Interviewer: The target is an ester cyclase from Actinomycetes, possibly just one domain of it.

Target sequence: MADEIKRRVLDVGLDGVIVNLPTRGYTTGLVTRVGEVLGPLAAVGEEESMGGLPQDYRSLYLAYLKCCNEHDFDGMAAFYTPTIKVNDAAMDPAAVAAQFAPIVSAFPDWHWDMRHLVVDDEYISVHFTVTGTHRGVFQGVEPTGRRVSISEFTLYRVEEGKFAEVWDLAEMGAVLQQISRD

Starting minibinder: PGPFKYEKTSPEEEARAKAEMVKFLKKKMERNPDGDKEEMFERIEEGLKNSGQEIVLRIVRSAAEELR

Predicted structure:
Amino acid sequence: MADEIKRRVLDVGLDGVIVNLPTRGYTTGLVTRVGEVLGPLAAVGEEESMGGLPQDYRSLYLAYLKCCNEHDFDGMAAFYTPTIKVNDAAMDPAAVAAQFAPIVSAFPDWHWDMRHLVVDDEYISVHFTVTGTHRGVFQGVEPTGRRVSISEFTLYRVEEGKFAEVWDLAEMGAVLQQISRD
Amino acid sequence: PGPFKYEKTSPEEEARAKAEMVKFLKKKMERNPDGDKEEMFERIEEGLKNSGQEIVLRIVRSAAEELR
């Protein structure tokens, strides 16, 4: 699922991030230029301010991302529903957080830089540049001291202020390529 | 962000990740000192099994054994 979402986003190109995911007037061209699309979204959000507010989701996400970048994975888990689904697999919030231990042990400065955030109805879509320095053995590769930089895309479905579903796609092949060189 | 799929590992890599896992699990136990820690370990392990995260599952089991 996450691989399918990344493929769709990347296939649309630089001007189109997500095509036909949202149906409420966001058809072809939603992701043509973020500024052009976000303008109409802001206007629609204002009309519907009596319901779920896009600003509330942005504030929620920034609080979550702070925990992520502090490597406070117990704090991150507090943002998940009790039976969160990640890439279509249901798991305990602590099991989700546990999966970050190998990457942060190998890259202690692993950092998610949020490039783009799009909110539509109950969905949050985020595009990151993620960086780290290779300081521990990672997937069998001895520490090289090299800095890596990759792209990551994550789609979230929000349910009552918590993440109920997450689909993630990260360029992990690029990490291995950058620390291995050739 | 989401979890990564780990395809390879080594004893040194697992030892480093285990140290992080021990810190994480200790913090969870401290926040719920009256909770059943075996039940907690089993829930985490079940989620990792269902997601096919075999390497992480092994690391969690090793960390849980140290904390027993």
């Amino acid at each position: 699922m996450a691989d399918e979402i990344k493929r769709r986003v990347l296939d649309v190109g630089l001007d189109g991030v997500i095509v036909n995911l949202p149906t409420r007037g966001y058809t072809t061209g939603l992701v043509t230029r973020v500024g052009e699309v976000l303008g109409p979204l802001a206007a629609v959000g204002e009309e519907e301010s009596m319901g779920g507010l896009p600003q509330d989701y942005r504030s929620l996400y920034l609080a979550y991302l702070k925990c992520c970048n502090e490597h406070d994975f117990d704090g991150m888990a507090a943002f998940y529903t009790p039976t969160i689904k990640v890439n279509d697999a249901a798991m305990d919030p602590a099991a989700v957080a546990a999966q970050f231990a190998p990457i942060v042990s190998a890259f202690p400065d692993w950092h998610w830089d949020m490039r783009h955030l799009v909110v539509d109805d109950e969905y949050i879509s985020v595009h990151f540049t993620v960086t780290g320095t290779h300081r521990g053995v990672f997937q069998g590769v001895e520490p090289t001291g090299r800095r890596v930089s990759i792209s990551e895309f994550t789609l979230y479905r929000v349910e009552e202020g918590k993440f109920a579903e997450v689909w993630d796609l990260a360029e992990m092949g690029a990490v291995l390529q950058q620390i291995s060189r050739d | 962000p989401g979890p990564f799929k780990y395809e390879k590992t080594s004893p040194e890599e697992e030892a480093r990740a285990k140290a992080e896992m021990v810190k994480f699990l200790k913090k969870k136990m401290e926040r719920n000192p009256d909770g059943d820690k075996e039940e907690m370990f089993e829930r985490i392990e079940e989620g990792l099994k269902n997601s096919g995260q075999e390497i992480v599952l092994r690391i969690v089991r090793s960390a849980a054994e140290e904390l027993r």

Designer: All structures and outcomes here, including any change in binding, are computed predictions rather than laboratory measurements.

Interviewer: The first candidate makes R16N, F24H and K28D in the binder's first helix. What do the original residues touch?

Designer: R16 hydrogen-bonds to the backbone of target S105, F24 covers target F73, D74, A94, A97 and A98, and K28 forms a salt bridge with D74. The candidate ranks about level, so the start remains the working design. N16 only grazes S105, H24 loses the alanines, and D28 puts like charges together. The contacts don't explain why this costs so little.

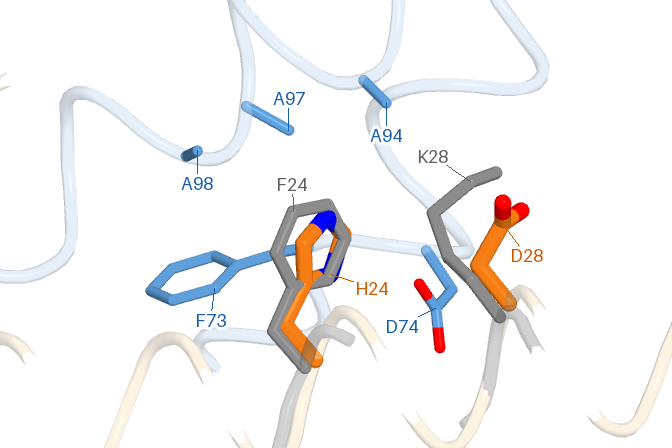
F24H and K28D near target F73, D74 and A94, with old side chains gray, new ones orange and target residues blue. In every panel, a dashed line is a polar contact in that particular model; the text follows the consensus of the predictions, so the two can differ.

Interviewer: What about E12R, A17L and V56Q?

Designer: E12 lies against target V137, near the like-charged E142. A17 touches target P102, and V56, in the third helix, meets target Q99. This ranks far lower, with no reliable placement of the binder. Leucine might crowd P102, but no mutation can be singled out.

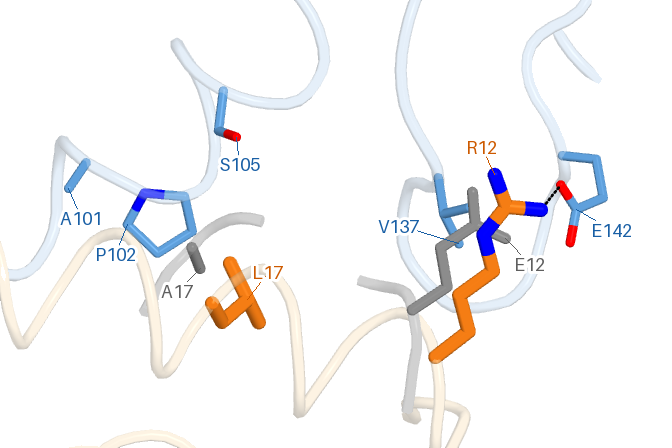
E12R and A17L beside target P102, V137 and E142.

Interviewer: And S51A alone, in the second helix?

Designer: S51 brushes target A89, M91 and Q99. The mutation is predicted to be helpful and enters the working design. A51 still only skims A89 and M91, but binder N50 gains a hydrogen bond to the backbone of target A90, and binder F4 shifts toward target F138. Alanine favors helices and probably suits these nonpolar neighbors better than a hydroxyl does.

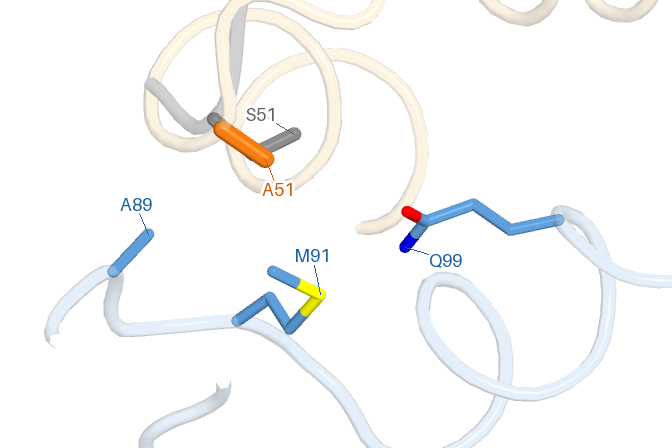
S51A with target A89, M91 and Q99.

Interviewer: How does Y6F fare with G47Q?

Designer: Y6, in the opening loop, hydrogen-bonds to the backbone of target Q99 and I103 and rests on P102 and F138. G47, in the second helix, lightly contacts target A90, M91 and A95. The pair ranks far lower, and the predicted complex becomes uncertain. Phenylalanine lacks the hydroxyl and glutamine may not fit where glycine sits, but their effects can't be separated.

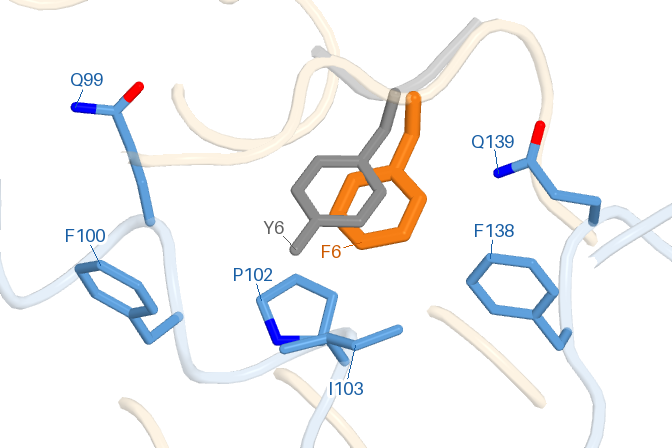
Y6F among target Q99, P102, I103 and F138.

Interviewer: Suppose we combine P1G, Y6R and V56Q.

Designer: P1 nestles among target Y64, C68, W112 and F128, while Y6 and V56 both lie by target Q99. The combination is predicted to be very harmful, leaving no dependable binding arrangement. Glycine would give up the ring that fills that largely aromatic pocket, though either accompanying mutation could be responsible.

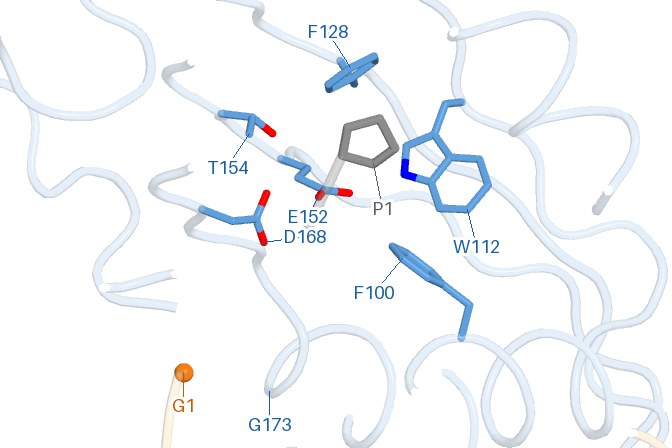
P1G, laid onto the earlier design's pose, near target F100, W112 and F128.

Interviewer: What happens with E12K, F24Y and L48F?

Designer: E12 sits by target V137 and E142, F24 on the patch around target F73, and L48, in the second helix, against target A95 and Q99. The candidate ranks much lower and cannot be placed with confidence. The bulkier side chains at 24 and 48 may overcrowd the interface.

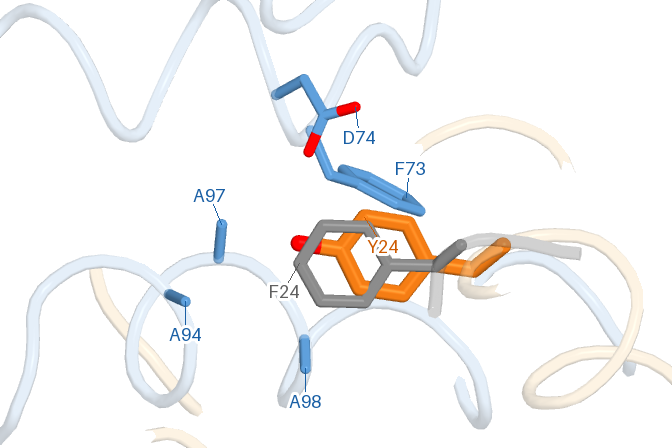
F24Y against target F73, D74, A94, A97 and A98.

Interviewer: And S10L by itself?

Designer: S10, just before the first helix, makes only glancing contact with target V137 and G140. This ranks far lower. L10 settles against both, while binder N50 loses its hydrogen bond to target A90. The contacts hardly explain so large a drop. Serine often caps the start of a helix, and leucine cannot, which may matter more than the added contact.

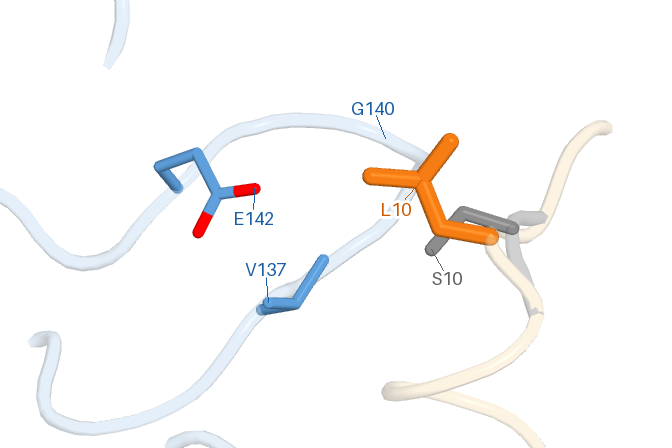
S10L near target V137, G140 and E142.

Interviewer: Next come Y6L and R16Q.

Designer: Y6 and R16 both hydrogen-bond to the target's backbone, Y6 at Q99 and I103, and R16 at S105. The candidate ranks higher, and both mutations carry forward. L6 gives up those bonds and leans on target P102 and Q139. Q16 bonds to S105 and the backbone of V137, and binder E20 now meets target A101 and V104. Glutamine may be the right length to bridge that site, though the credit is shared. Evidently the tyrosine hydroxyl is dispensable here.

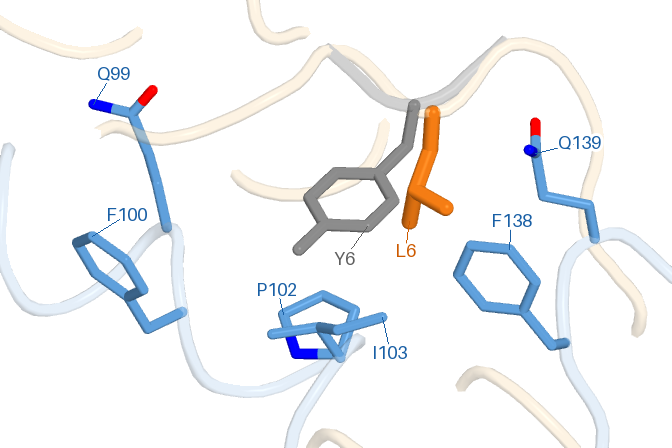
Y6L with target P102, I103, F138 and Q139.

Interviewer: What does E12K do alone?

Designer: E12 still touches target V137 and faces the negative E142. The swap is predicted to be neutral and isn't kept. K12 holds on to V137 and forms a salt bridge with E142, but such a pair may be worth little if water surrounds it. The earlier collapse involving E12K therefore probably owes more to F24Y or L48F.

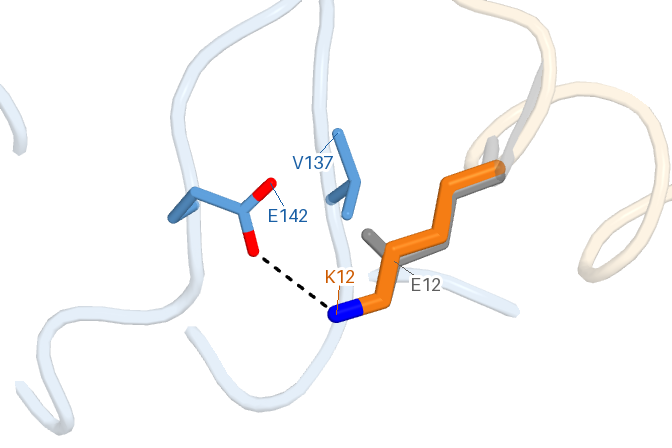
E12K beside target V137 and E142.

Interviewer: How about K27R and R31N, further along that helix?

Designer: K27 forms a salt bridge with target D72, and R31 with D72 and D74. The mutations are predicted to be harmless but bring no gain, so the working design stands. R27 finds no lasting partner, and N31 hydrogen-bonds to D74. These salt bridges seem replaceable.

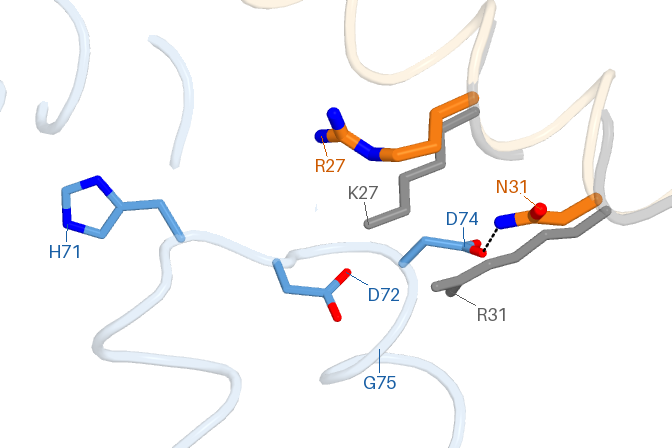
K27R and R31N near target D72 and D74.

Interviewer: And E20Q with R31Y?

Designer: E20 rests against target A101 and V104, and R31 pairs with the same aspartates. This candidate ranks lower. Q20 pulls back, Y31 touches D74 without a salt bridge, and binder Q16 loses its hydrogen bond to target S105. Since position 31 tolerates losing its charge in the previous candidate, the disturbance around 20 or tyrosine's bulk seems the likelier cause.

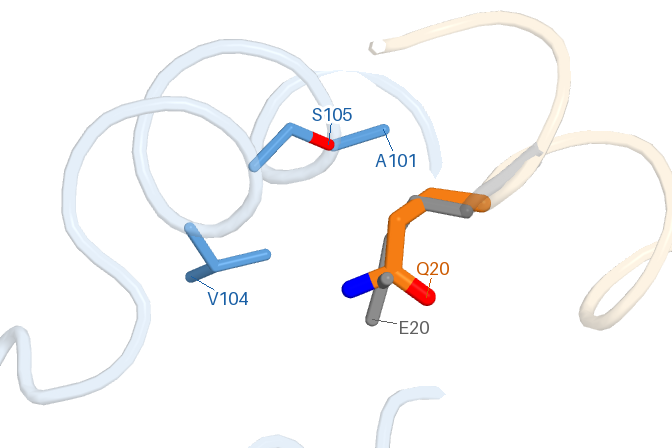
E20Q with target A101, V104 and S105.

Interviewer: What do P3R, E12K and K28L do together?

Designer: P3 contacts target V86, Q99 and F100, E12 faces target E142, and K28 touches target A94 and pairs with D74. The set is predicted to be helpful and becomes the working design. R3 reaches target V86, N87 and D168, K12 pairs with E142, and L28 rests on D74. Binder G2 loses its backbone bonds to target E152 and D168, while P1 gains backbone bonds to target Y64 and Y156 and contact with F100. That reseating of the tip may explain the gain, since E12K alone is neutral.

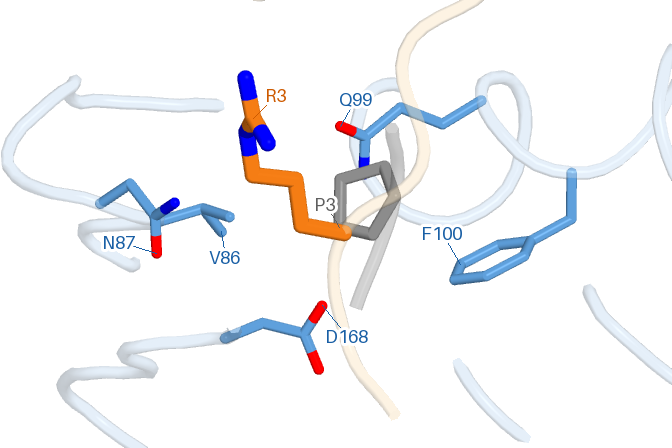
P3R among target V86, N87, Q99, F100 and D168.

Interviewer: What follows from P1V, K8S and E13L?

Designer: P1 occupies its aromatic pocket, K8 contacts target Q139 and bonds to it through the backbone, and E13 hydrogen-bonds to the backbone of target Q139 and G140. The result ranks lower. V1 stays in the pocket but loses the bond to Y64, S8 nearly lets go of Q139, and L13 keeps only target V137. Leucine's side chain cannot hydrogen-bond, so a looser grip on that target loop plausibly contributes.

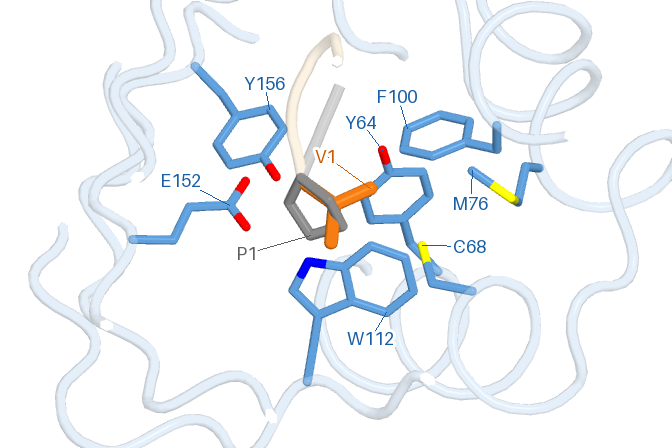
P1V with target Y64, C68, F100, W112 and Y156.

Interviewer: And restoring the starting residues with R3P, K12E and Q16R?

Designer: R3 lies by target D168, K12 pairs with target E142, and Q16 links target S105 and V137. Reverting is predicted to be harmful. Like charges meet again at E142, R16 loses V137, and binder P1 gives up target Y64, F100 and Y156 as G2 regains its old bonds. L28 is still present, so it apparently cannot sustain the improvement alone.

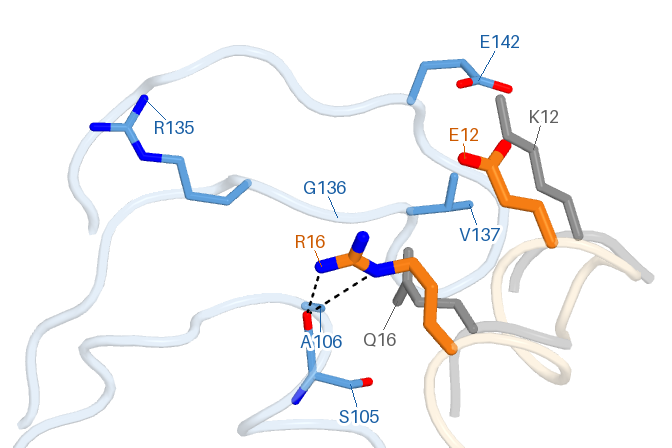
Q16R and K12E near target S105, G136, V137 and E142.

Interviewer: What about M21E, A51L and V56L?

Designer: M21 covers target A98 and A101, A51 touches target M91, and V56 now meets target P102. The ranking falls steeply, and the binder's position becomes unreliable. A charge against alanines, or extra bulk in snug spaces, could each be to blame.

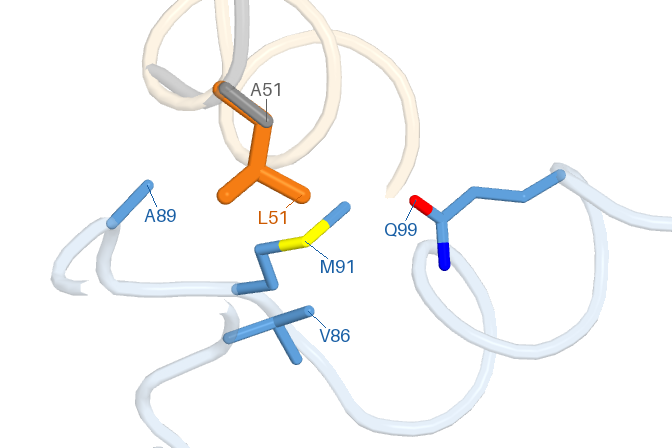
A51L, laid onto the earlier design's pose, near target V86, A89, M91 and Q99.

Interviewer: And the single mutation R3K?

Designer: R3 lies along target V86, N87 and D168. Lysine ranks lower. K3 keeps V86 and D168, adding a backbone bond to the latter, but trades N87 for V96. Binder P1 again loses target Y64, F100 and Y156. Positive charge alone seems insufficient: arginine's longer, flat-ended side chain may position the tip in a way that neither lysine nor proline does.

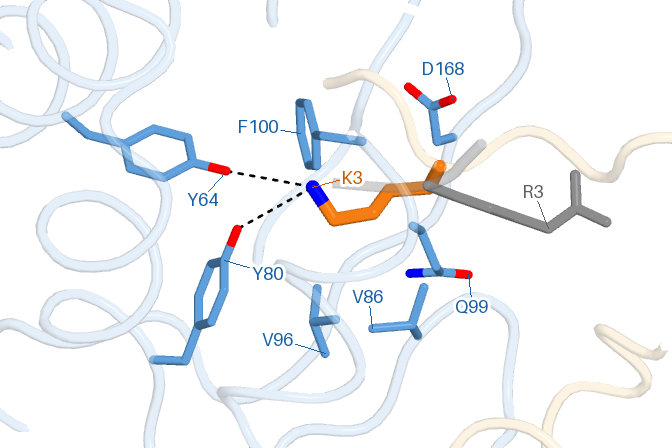
R3K with target Y64, V86, V96, F100 and D168.

Interviewer: Which design comes out best overall?

Designer: The one carrying P3R, Y6L, E12K, R16Q, K28L and S51A. It ranks far higher than the start, with a confidently predicted interface.

Final sequence: PGRFKLEKTSPKEEAQAKAEMVKFLKKLMERNPDGDKEEMFERIEEGLKNAGQEIVLRIVRSAAEELR

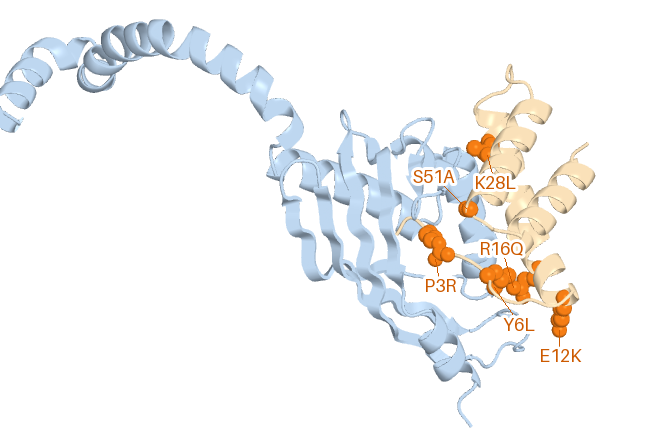
The final complex, with the target pale blue, the binder pale orange and side chains that differ from the start as orange spheres.

Interviewer: So what does this target want from a binder?

Designer: The predictions favor an opening loop with P1 seated among the target's aromatics, arginine at 3, and nonpolar F4 and L6 around target P102 and F138. They favor polar contacts from binder K8, E13 and Q16 to target Q139, G140, V137 and S105. Binder A17, M21, F24, I44 and L48 cover the target's alanine-rich helix with nonpolar side chains, and a small alanine suits position 51. Salt bridges from binder positions 12, 27, 28 and 31 appear to matter less.

The clearest things to avoid are leucine at 10 and lysine at 3. Extra bulk at 17, 24, 47, 48, 51 or 56 and a charge at 21 also look risky, although those mutations appear only in combinations.